Interviewer: What is the target, and where does the binder sit on it?

Designer: It is a DUF6892 domain-containing protein from Streptomycetaceae. The site spans helices, strands and loops, mixing acidic side chains with aromatics and glycines. A 63-residue minibinder lays its first helix across it. All the structures and binding outcomes here are computed, and none is measured.

Interviewer: The target's sequence is: MTAFRDFNFKLLVVEQLMYWDKTLTPEFSLREHMRARGVEDLDAYVEEKELEYTVLDEARAYFEALEIPAELLATVEELTFDGGHQAFMECAPVWDGEDDLFDVRSLDDLDLLPNLKLFTGARELTLTIPDAVEVLEARGIATR

The starting binder is: SRRSRRLFKQFLRQTNYIINKNEYYARKSHRRNGLDPDDPMTPENERALMALLEELIRKYRRQ

A model of the two together, with the target as the first chain:
């Protein structure tokens, strides 16, 4: 089975397959997941537990355990890094985009995506990985 | 206020997200139909972006 080294990179793949292509099913909703666990009011839960600006343990556990078949990984031709990703909000329901919570820290997981051709938002990666554009382009991946 | 600033930042992130997502779907549609996937602005894309902006404005006003 395929193992990701960078959780935040995995979330980019999840965004593409689960929320954009919709080929990775079922779609994860943190609100529904927590409701099934007896948390009817997610907003109150986050406030009461002081979990603002954090990835909730329940979401981290879900996405870390999520297995993505190599067959689906091979269908990924584009990735996007965007602070508005649904996968980010399903991990950190109160988050303002002003910190490094979802910064990608390694591109080693590019090896899992044999058909990746375009990476949108690559400039955002350079805040943490200064040579990110060069790494992508050396692998034949167009950047925007 | 702090809440107003957070809502504005969420609006900006959501606007960028919708644009990126729709541009992806446009490229995918153009490939399927034998069109240039890198055409940056078609009349269809322009109308879609304007409709999304209007929807986002309405969404934030409903708060």
């Amino acid at each position: 089975m395929t193992a990701f080294r960078d959780f935040n990179f995995k979330l980019l793949v999840v965004e593409q397959l689960m929320y954009w292509d919709k080929t990775l099913t079922p779609e994860f909703s943190l609100r529904e997941h927590m409701r099934a666990r007896g948390v009817e009011d997610l907003d109150a839960y986050v406030e009461e537990k002081e979990l603002e600006y954090t990835v909730l343990d329940e979401a981290r556990a879900y996405f870390e355990a999520l297995e993505i078949p190599a067959e689906l990984l091979a269908t990924v031709e584009e990735l996007t890094f965007d602070g508005g990703h649904q996968a980010f909000m399903e991990c950190a329901p109160v988050w303002d985009g002003e910190d490094d919570l979802f910064d990608v820290r390694s591109l080693d997981d590019l090896d899992l995506l044999p058909n990746l051709k375009l990476f949108t938002g690559a400039r955002e990666l350079t805040l943490t990985i200064p040579d990110a554009v060069e790494v992508l382009e050396a692998r034949g991946i167009a950047t925007r | 206020s702090r809440r107003s600033r957070r809502l504005f930042k969420q609006f900006l992130r959501q606007t960028n997200y919708i644009i990126n997502k729709n541009e992806y779907y446009a490229r995918k549609s153009h490939r399927r139909n034998g069109l240039d996937p890198d055409d940056p602005m078609t009349p269809e894309n322009e109308r879609a972006l304007m409709a999304l902006l209007e929807e986002l404005i309405r969404k934030y006003r409903r708060q």

How does the first trial, K9N with Y24T, fare?

Designer: The pair is predicted to be severely damaging. In the starting binder, K9 forms a salt bridge with target E98, while Y24 hydrogen-bonds to target Q16 and D21 and rests against Q16, W20 and E78. The variant cannot be placed reliably on the target, and neither substitution can be blamed alone. The start remains the working design, the one each new trial builds on.

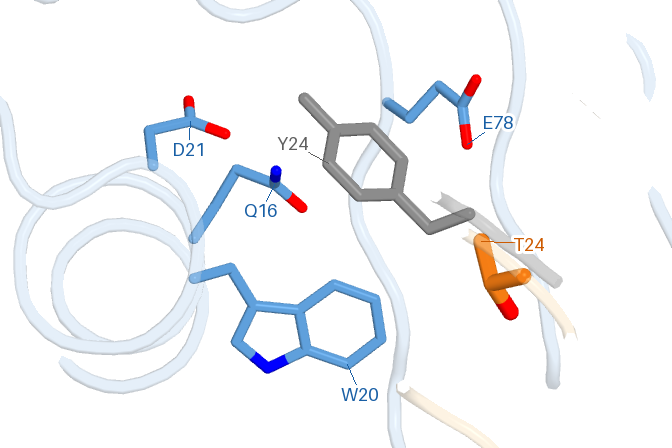
Y24T beside target Q16, W20, D21 and E78, with the old side chain gray, the new one orange and target residues blue. These views use one predicted model apiece and draw its polar contacts as dashes; the text follows the consensus of the predictions, so the two can differ.

Interviewer: What about R13I, in the same helix?

Designer: It is predicted to be neutral and is not kept. Binder R13 lies against target loop residues G83, D96 and G97 and hydrogen-bonds to the backbone of W95 and D96. Isoleucine retains only the G83 contact, but binder N16 and Y17 pick up contacts with target D82, which may compensate.

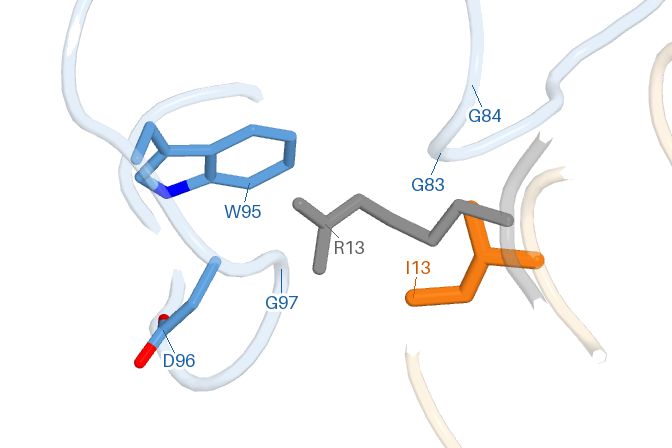
R13I with target G83, G84, W95, D96 and G97.

Interviewer: And leucine there, R13L?

Designer: Predicted binding is stronger, so R13L enters the working design. Leucine touches both G83 and D96 of the target. Binder Q10 gains a hydrogen bond to the target's W95 backbone, and binder Y17 settles against target D82. Leucine branches farther from the backbone than isoleucine, which may suit both the helix and the space between these loops.

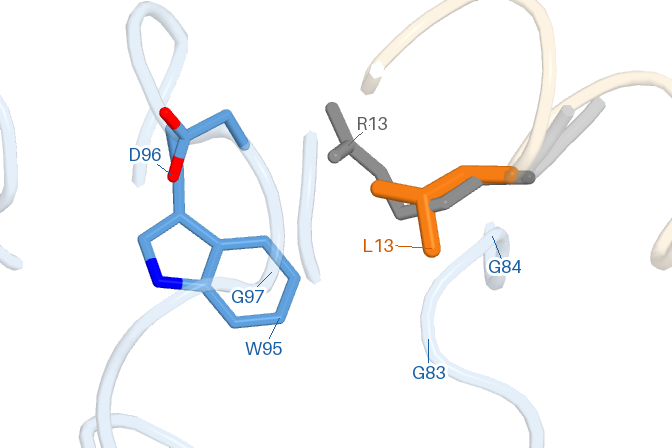
R13L with target G83, G84, W95, D96 and G97.

Interviewer: What does Y24H do?

Designer: It is predicted to weaken binding drastically, and tyrosine stays. No dependable bound arrangement emerges. Histidine is aromatic and can hydrogen-bond, but it is shorter, so it may be unable to cover target W20 while also reaching Q16 and D21.

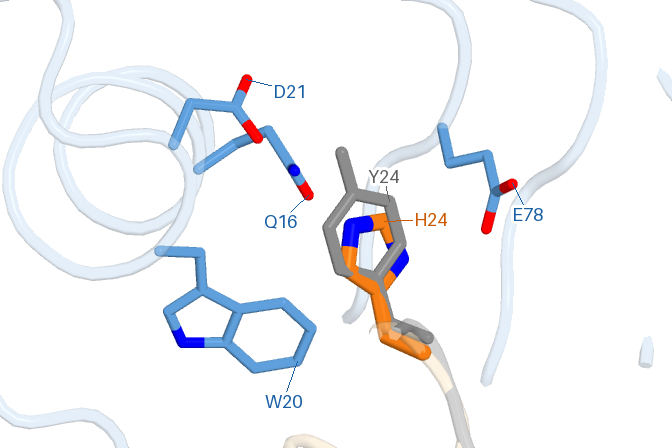
Y24H among target Q16, W20, D21 and E78.

Interviewer: How about N20H together with R62A?

Designer: The pair is predicted to be tolerated, without a gain, and the working design is unchanged. Like the asparagine, binder H20 touches target T80 and hydrogen-bonds to D82. It also leans on target D82 as binder Y17 loses that contact, perhaps an even trade. Position 62, in the binder's second helix, has no lasting target contact with either side chain.

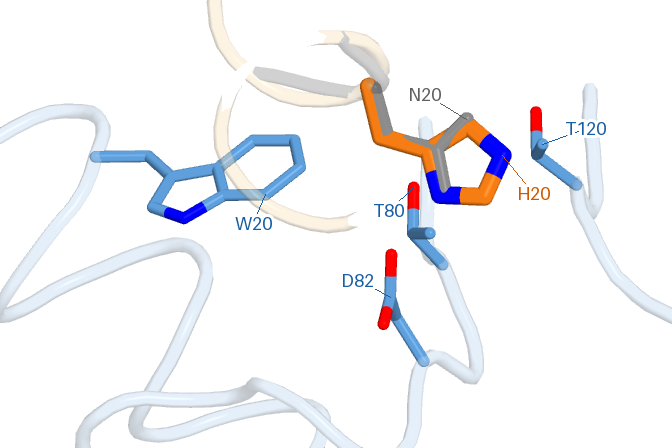
N20H near target W20, T80, D82 and T120.

Interviewer: What happens with L13F and Y25M?

Designer: This variant is predicted to bind more weakly and is set aside. Binder F13 spreads over target G83, G84, W95 and G97 but leaves D96. Binder M25 still touches target W20, without tyrosine's hydrogen bond to its backbone. The binder's K9, Y17 and R27 also lose packing, suggesting a shifted fit that either substitution could cause.

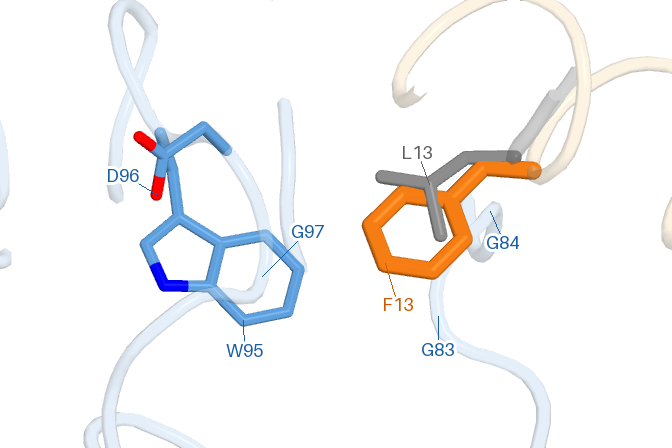
L13F with target G83, G84, W95, D96 and G97.

Interviewer: And L13F paired with Y25W?

Designer: Predicted binding is far weaker, so neither is kept. Binder F13 now touches target D96 as well, but W25 only grazes target W20, and the backbone hydrogen bond is gone. The binder's K9, Q10 and Y17 lose contacts too. Since both trials share F13, tryptophan appears to suit position 25 less than methionine does, perhaps because of its rigid bulk.

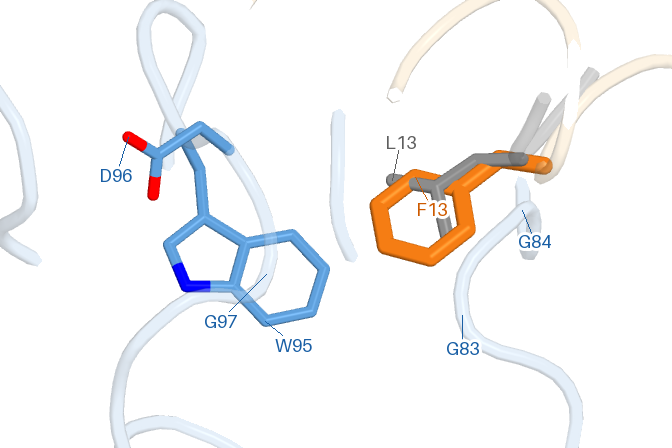
L13F in this pairing, beside target G83, G84, W95, D96 and G97.

Interviewer: What comes of N20E with R32E?

Designer: Together they are predicted to be beneficial, and both join the working design. The contacts don't explain it. Binder E20 gives up the hydrogen bond to target D82 and merely brushes W20, D82 and T120, while binder Y17 loses its contacts with target D82. Binder position 32 has no persistent partner before or after. Neither substitution can take the credit alone.

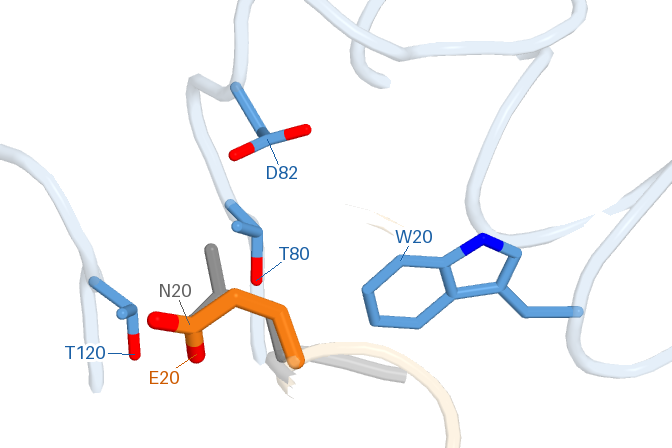
N20E near target W20, T80, D82 and T120.

Interviewer: How do K9I and K21Q fare together?

Designer: They are predicted to be deleterious, and both lysines stay. Binder K9 now lies against target D96 and E98, whereas isoleucine touches only E98. Binder Q21 still meets target W20 but lacks lysine's hydrogen bond to the Y19 backbone. Binder L13 also loses target D96. A new salt bridge from binder R5 to target E98 apparently cannot make up the difference.

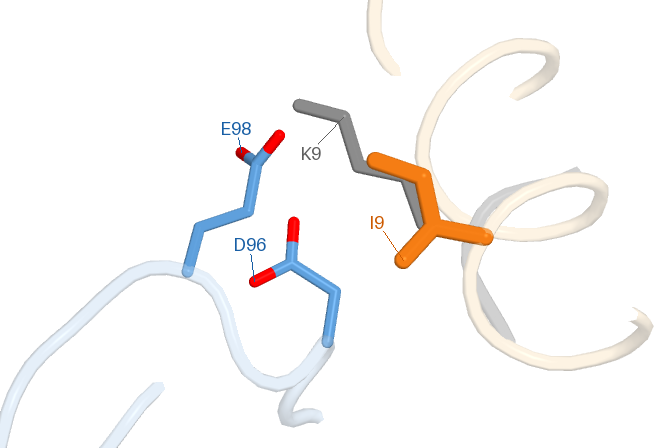
K9I beside target D96 and E98.

Interviewer: What about Y24I?

Designer: It is predicted to be highly damaging and is dropped. The model finds no convincing placement for the binder. Isoleucine offers neither a flat ring for target W20 nor a hydroxyl for Q16 and D21, so hydrophobicity alone seems insufficient.

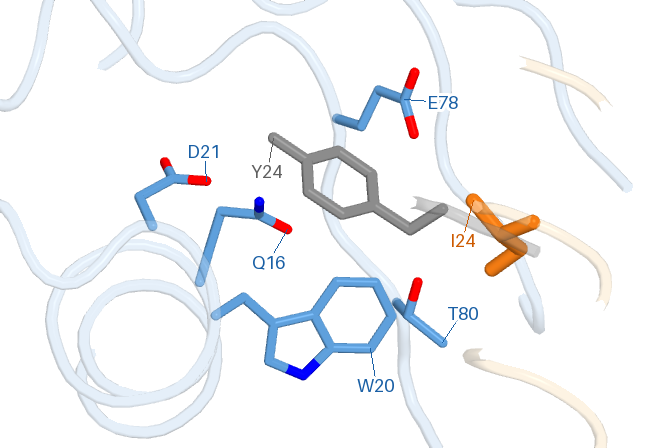
Y24I among target Q16, W20, D21, E78 and T80.

Interviewer: And K9H on its own?

Designer: That is predicted to weaken binding, so lysine remains. Histidine touches target E98 and hydrogen-bonds to it, but no longer reaches D96. A long, positively charged side chain probably suits this acidic loop better than a short, mostly uncharged ring.

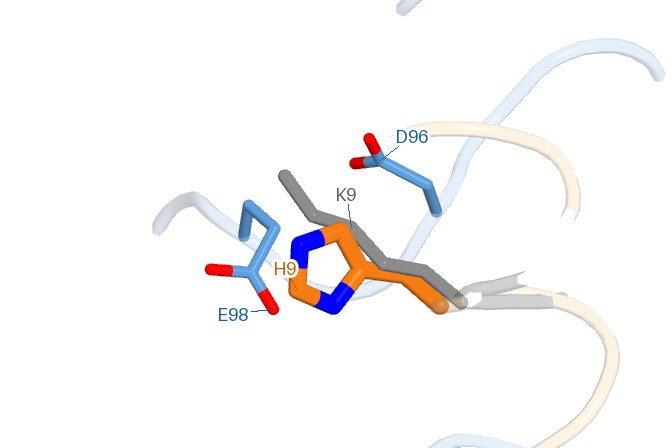
K9H beside target D96 and E98.

Interviewer: What is the outcome for Y17N with Y24H?

Designer: Predicted binding is much weaker, and the working design stands. Binder Y17 hydrogen-bonds to target E15 and W20 and nestles against them, G84 and H85. The variant gives no trustworthy complex to compare. Y24H was already very damaging alone in an earlier design, so this says little about Y17N.

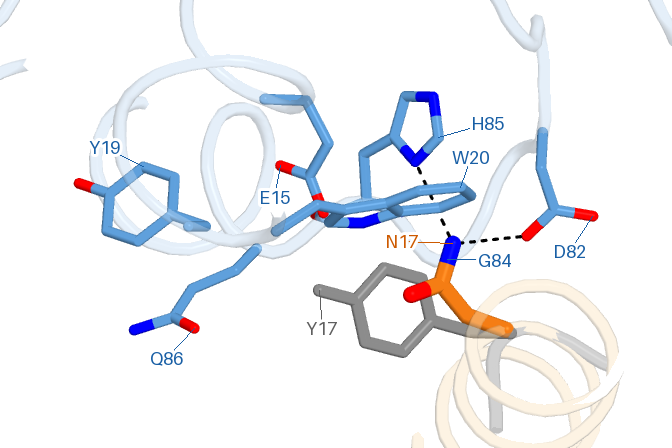
Y17N with target residues including E15, W20, G84 and H85.

Interviewer: What does N16P do?

Designer: It is predicted to be deleterious and is not carried forward. Binder N16 hydrogen-bonds to target D82, which proline scarcely reaches. Binder Q10 loses target D96, though binder L13 gains target G97. Proline also lacks a backbone amide hydrogen, so it may distort the binding helix.

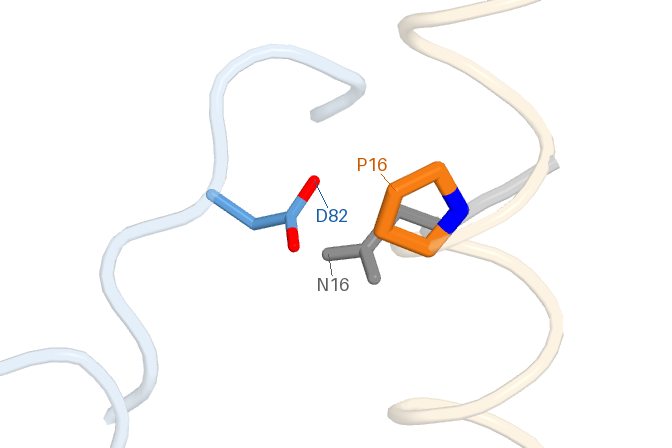
N16P beside target D82.

Interviewer: How about Q10R?

Designer: The variant is predicted to bind more weakly, and glutamine stays. Binder Q10 hydrogen-bonds to the target's W95 backbone and rests on D96. Arginine instead reaches target M89 and the backbone of P93. Those new contacts seem a poor exchange, so glutamine's length may match this loop better.

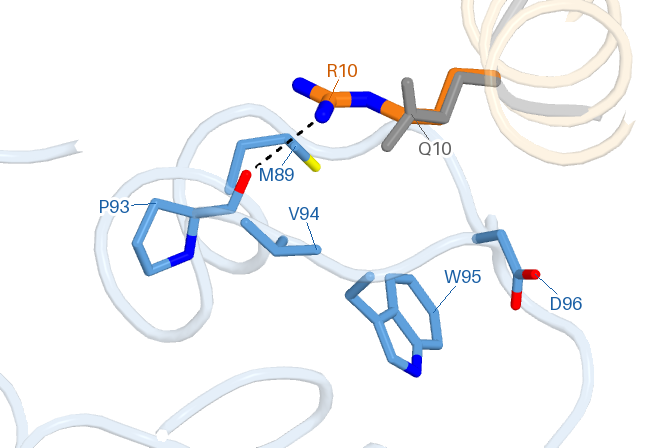
Q10R with target M89, P93, V94, W95 and D96.

Interviewer: And Y24N?

Designer: It is predicted to weaken binding greatly and is discarded. How the variant would sit is uncertain. Asparagine can hydrogen-bond, but probably lacks the reach for target Q16 and D21 and the surface to cover W20. Polarity alone seems no more sufficient than hydrophobicity.

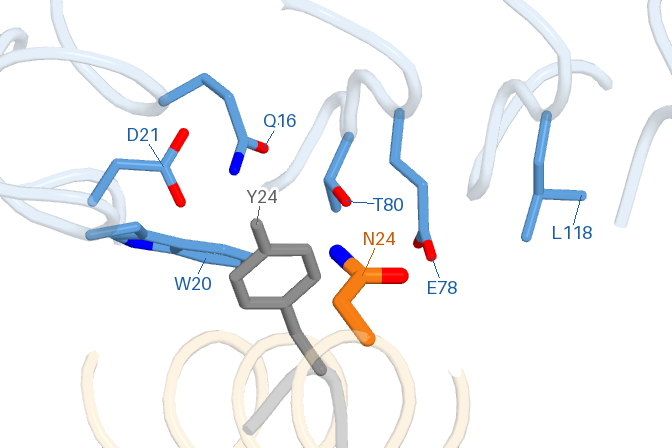
Y24N, overlaid on the earlier design's pose, with target Q16, W20, D21, E78, T80 and L118.

Interviewer: What about L52D, in the binder's second helix?

Designer: It is predicted to be advantageous and becomes part of the working design. Neither leucine nor aspartate makes sustained contact with the target, so the interface offers no explanation. An effect on the binder's own structure or charge is possible, but that is conjecture.

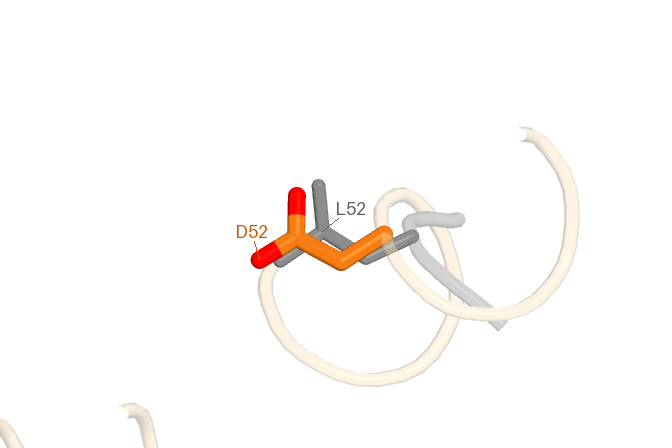
L52D, with no target residue near enough to be drawn.

Interviewer: How does Y17M with R27E turn out?

Designer: Predicted binding is weaker, and neither is adopted. Binder M17 still touches target W20 and G84, but loses E15, H85 and tyrosine's hydrogen bonds. Binder R27 forms a salt bridge with target E78 and touches L118, though it sits near positive R144. Glutamate reverses this, pairing with target R144 while facing negative E78. Like charges also approach elsewhere: binder E20 and target D82, and binder K21 and target K22. The two substitutions' effects cannot be separated.

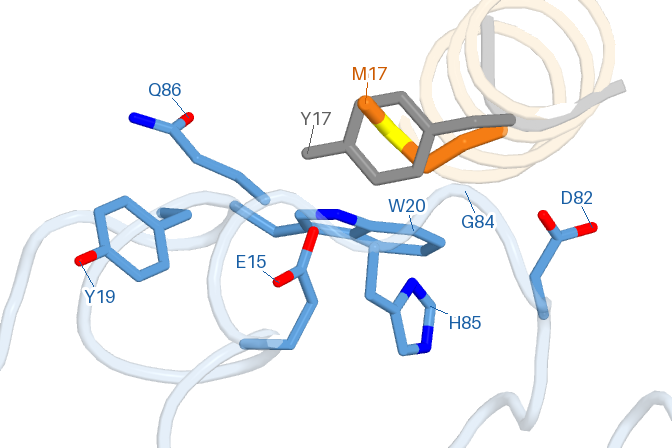
Y17M with target residues including E15, W20, G84 and H85.

Interviewer: And Y17R?

Designer: It is predicted to be neutral, so tyrosine is retained. Arginine loses target W20 but keeps G84 and H85, forms a salt bridge with E15 and hydrogen-bonds to Q86. Elsewhere, binder Y24 gains packing against target D21, while binder Q10 and K21 lose contacts with target D96 and Y19 respectively. The gains plausibly balance the losses.

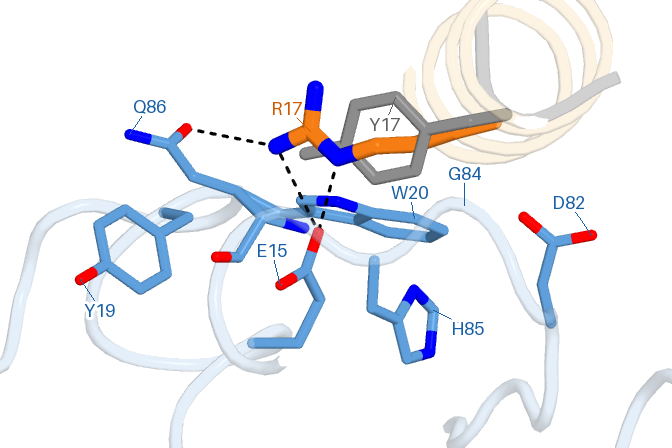
Y17R with target residues including E15, W20, G84, H85 and Q86.

Interviewer: Which design comes out best overall?

Designer: The one carrying R13L, N20E, R32E and L52D, which is predicted to bind far more tightly than the start, with a confidently modelled interface. Its sequence is: SRRSRRLFKQFLLQTNYIIEKNEYYARKSHRENGLDPDDPMTPENERALMADLEELIRKYRRQ

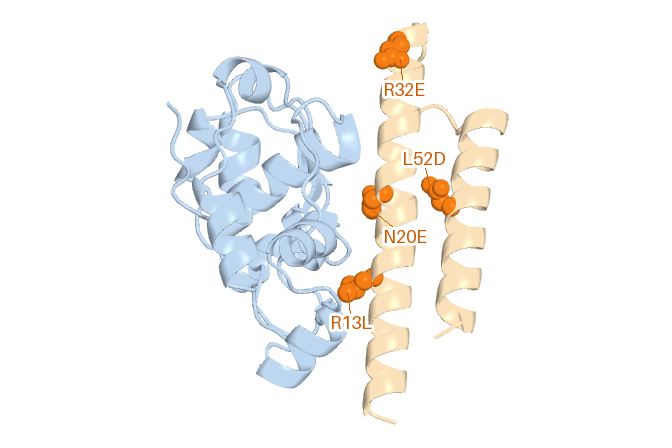
The whole final complex, with the target pale blue, the binder pale orange and side chains that differ from the start as orange spheres.

Interviewer: So what does this target want from a binder?

Designer: The predictions favor a helix that surrounds target W20 with binder Y17, K21, Y24 and Y25, each combining packing with hydrogen bonding. Tyrosine at 24 is the clearest preference, since histidine, isoleucine and asparagine each sharply weaken predicted binding. Position 17 also accepts arginine. Tyrosine at 25 and lysine at 21 look preferable, though that evidence comes from paired substitutions.

Along the target's loops, they favor binder lysine at 9 near the acidic side chains, glutamine at 10 for a backbone hydrogen bond, leucine at 13 for compact packing, and asparagine at 16 facing target D82. Farther along, binder R27 and R31 pair with target E78. Acidic residues are favored at binder position 52, and at 20 and 32 jointly, for reasons the contacts leave open.

They argue against shrinking binder Y24, putting proline in the binding helix, or giving up the positive charge at 9. Nor do they reliably reward bulk: arginine at 10 and phenylalanine at 13 reach new target residues, yet every variant carrying them is predicted to bind more weakly.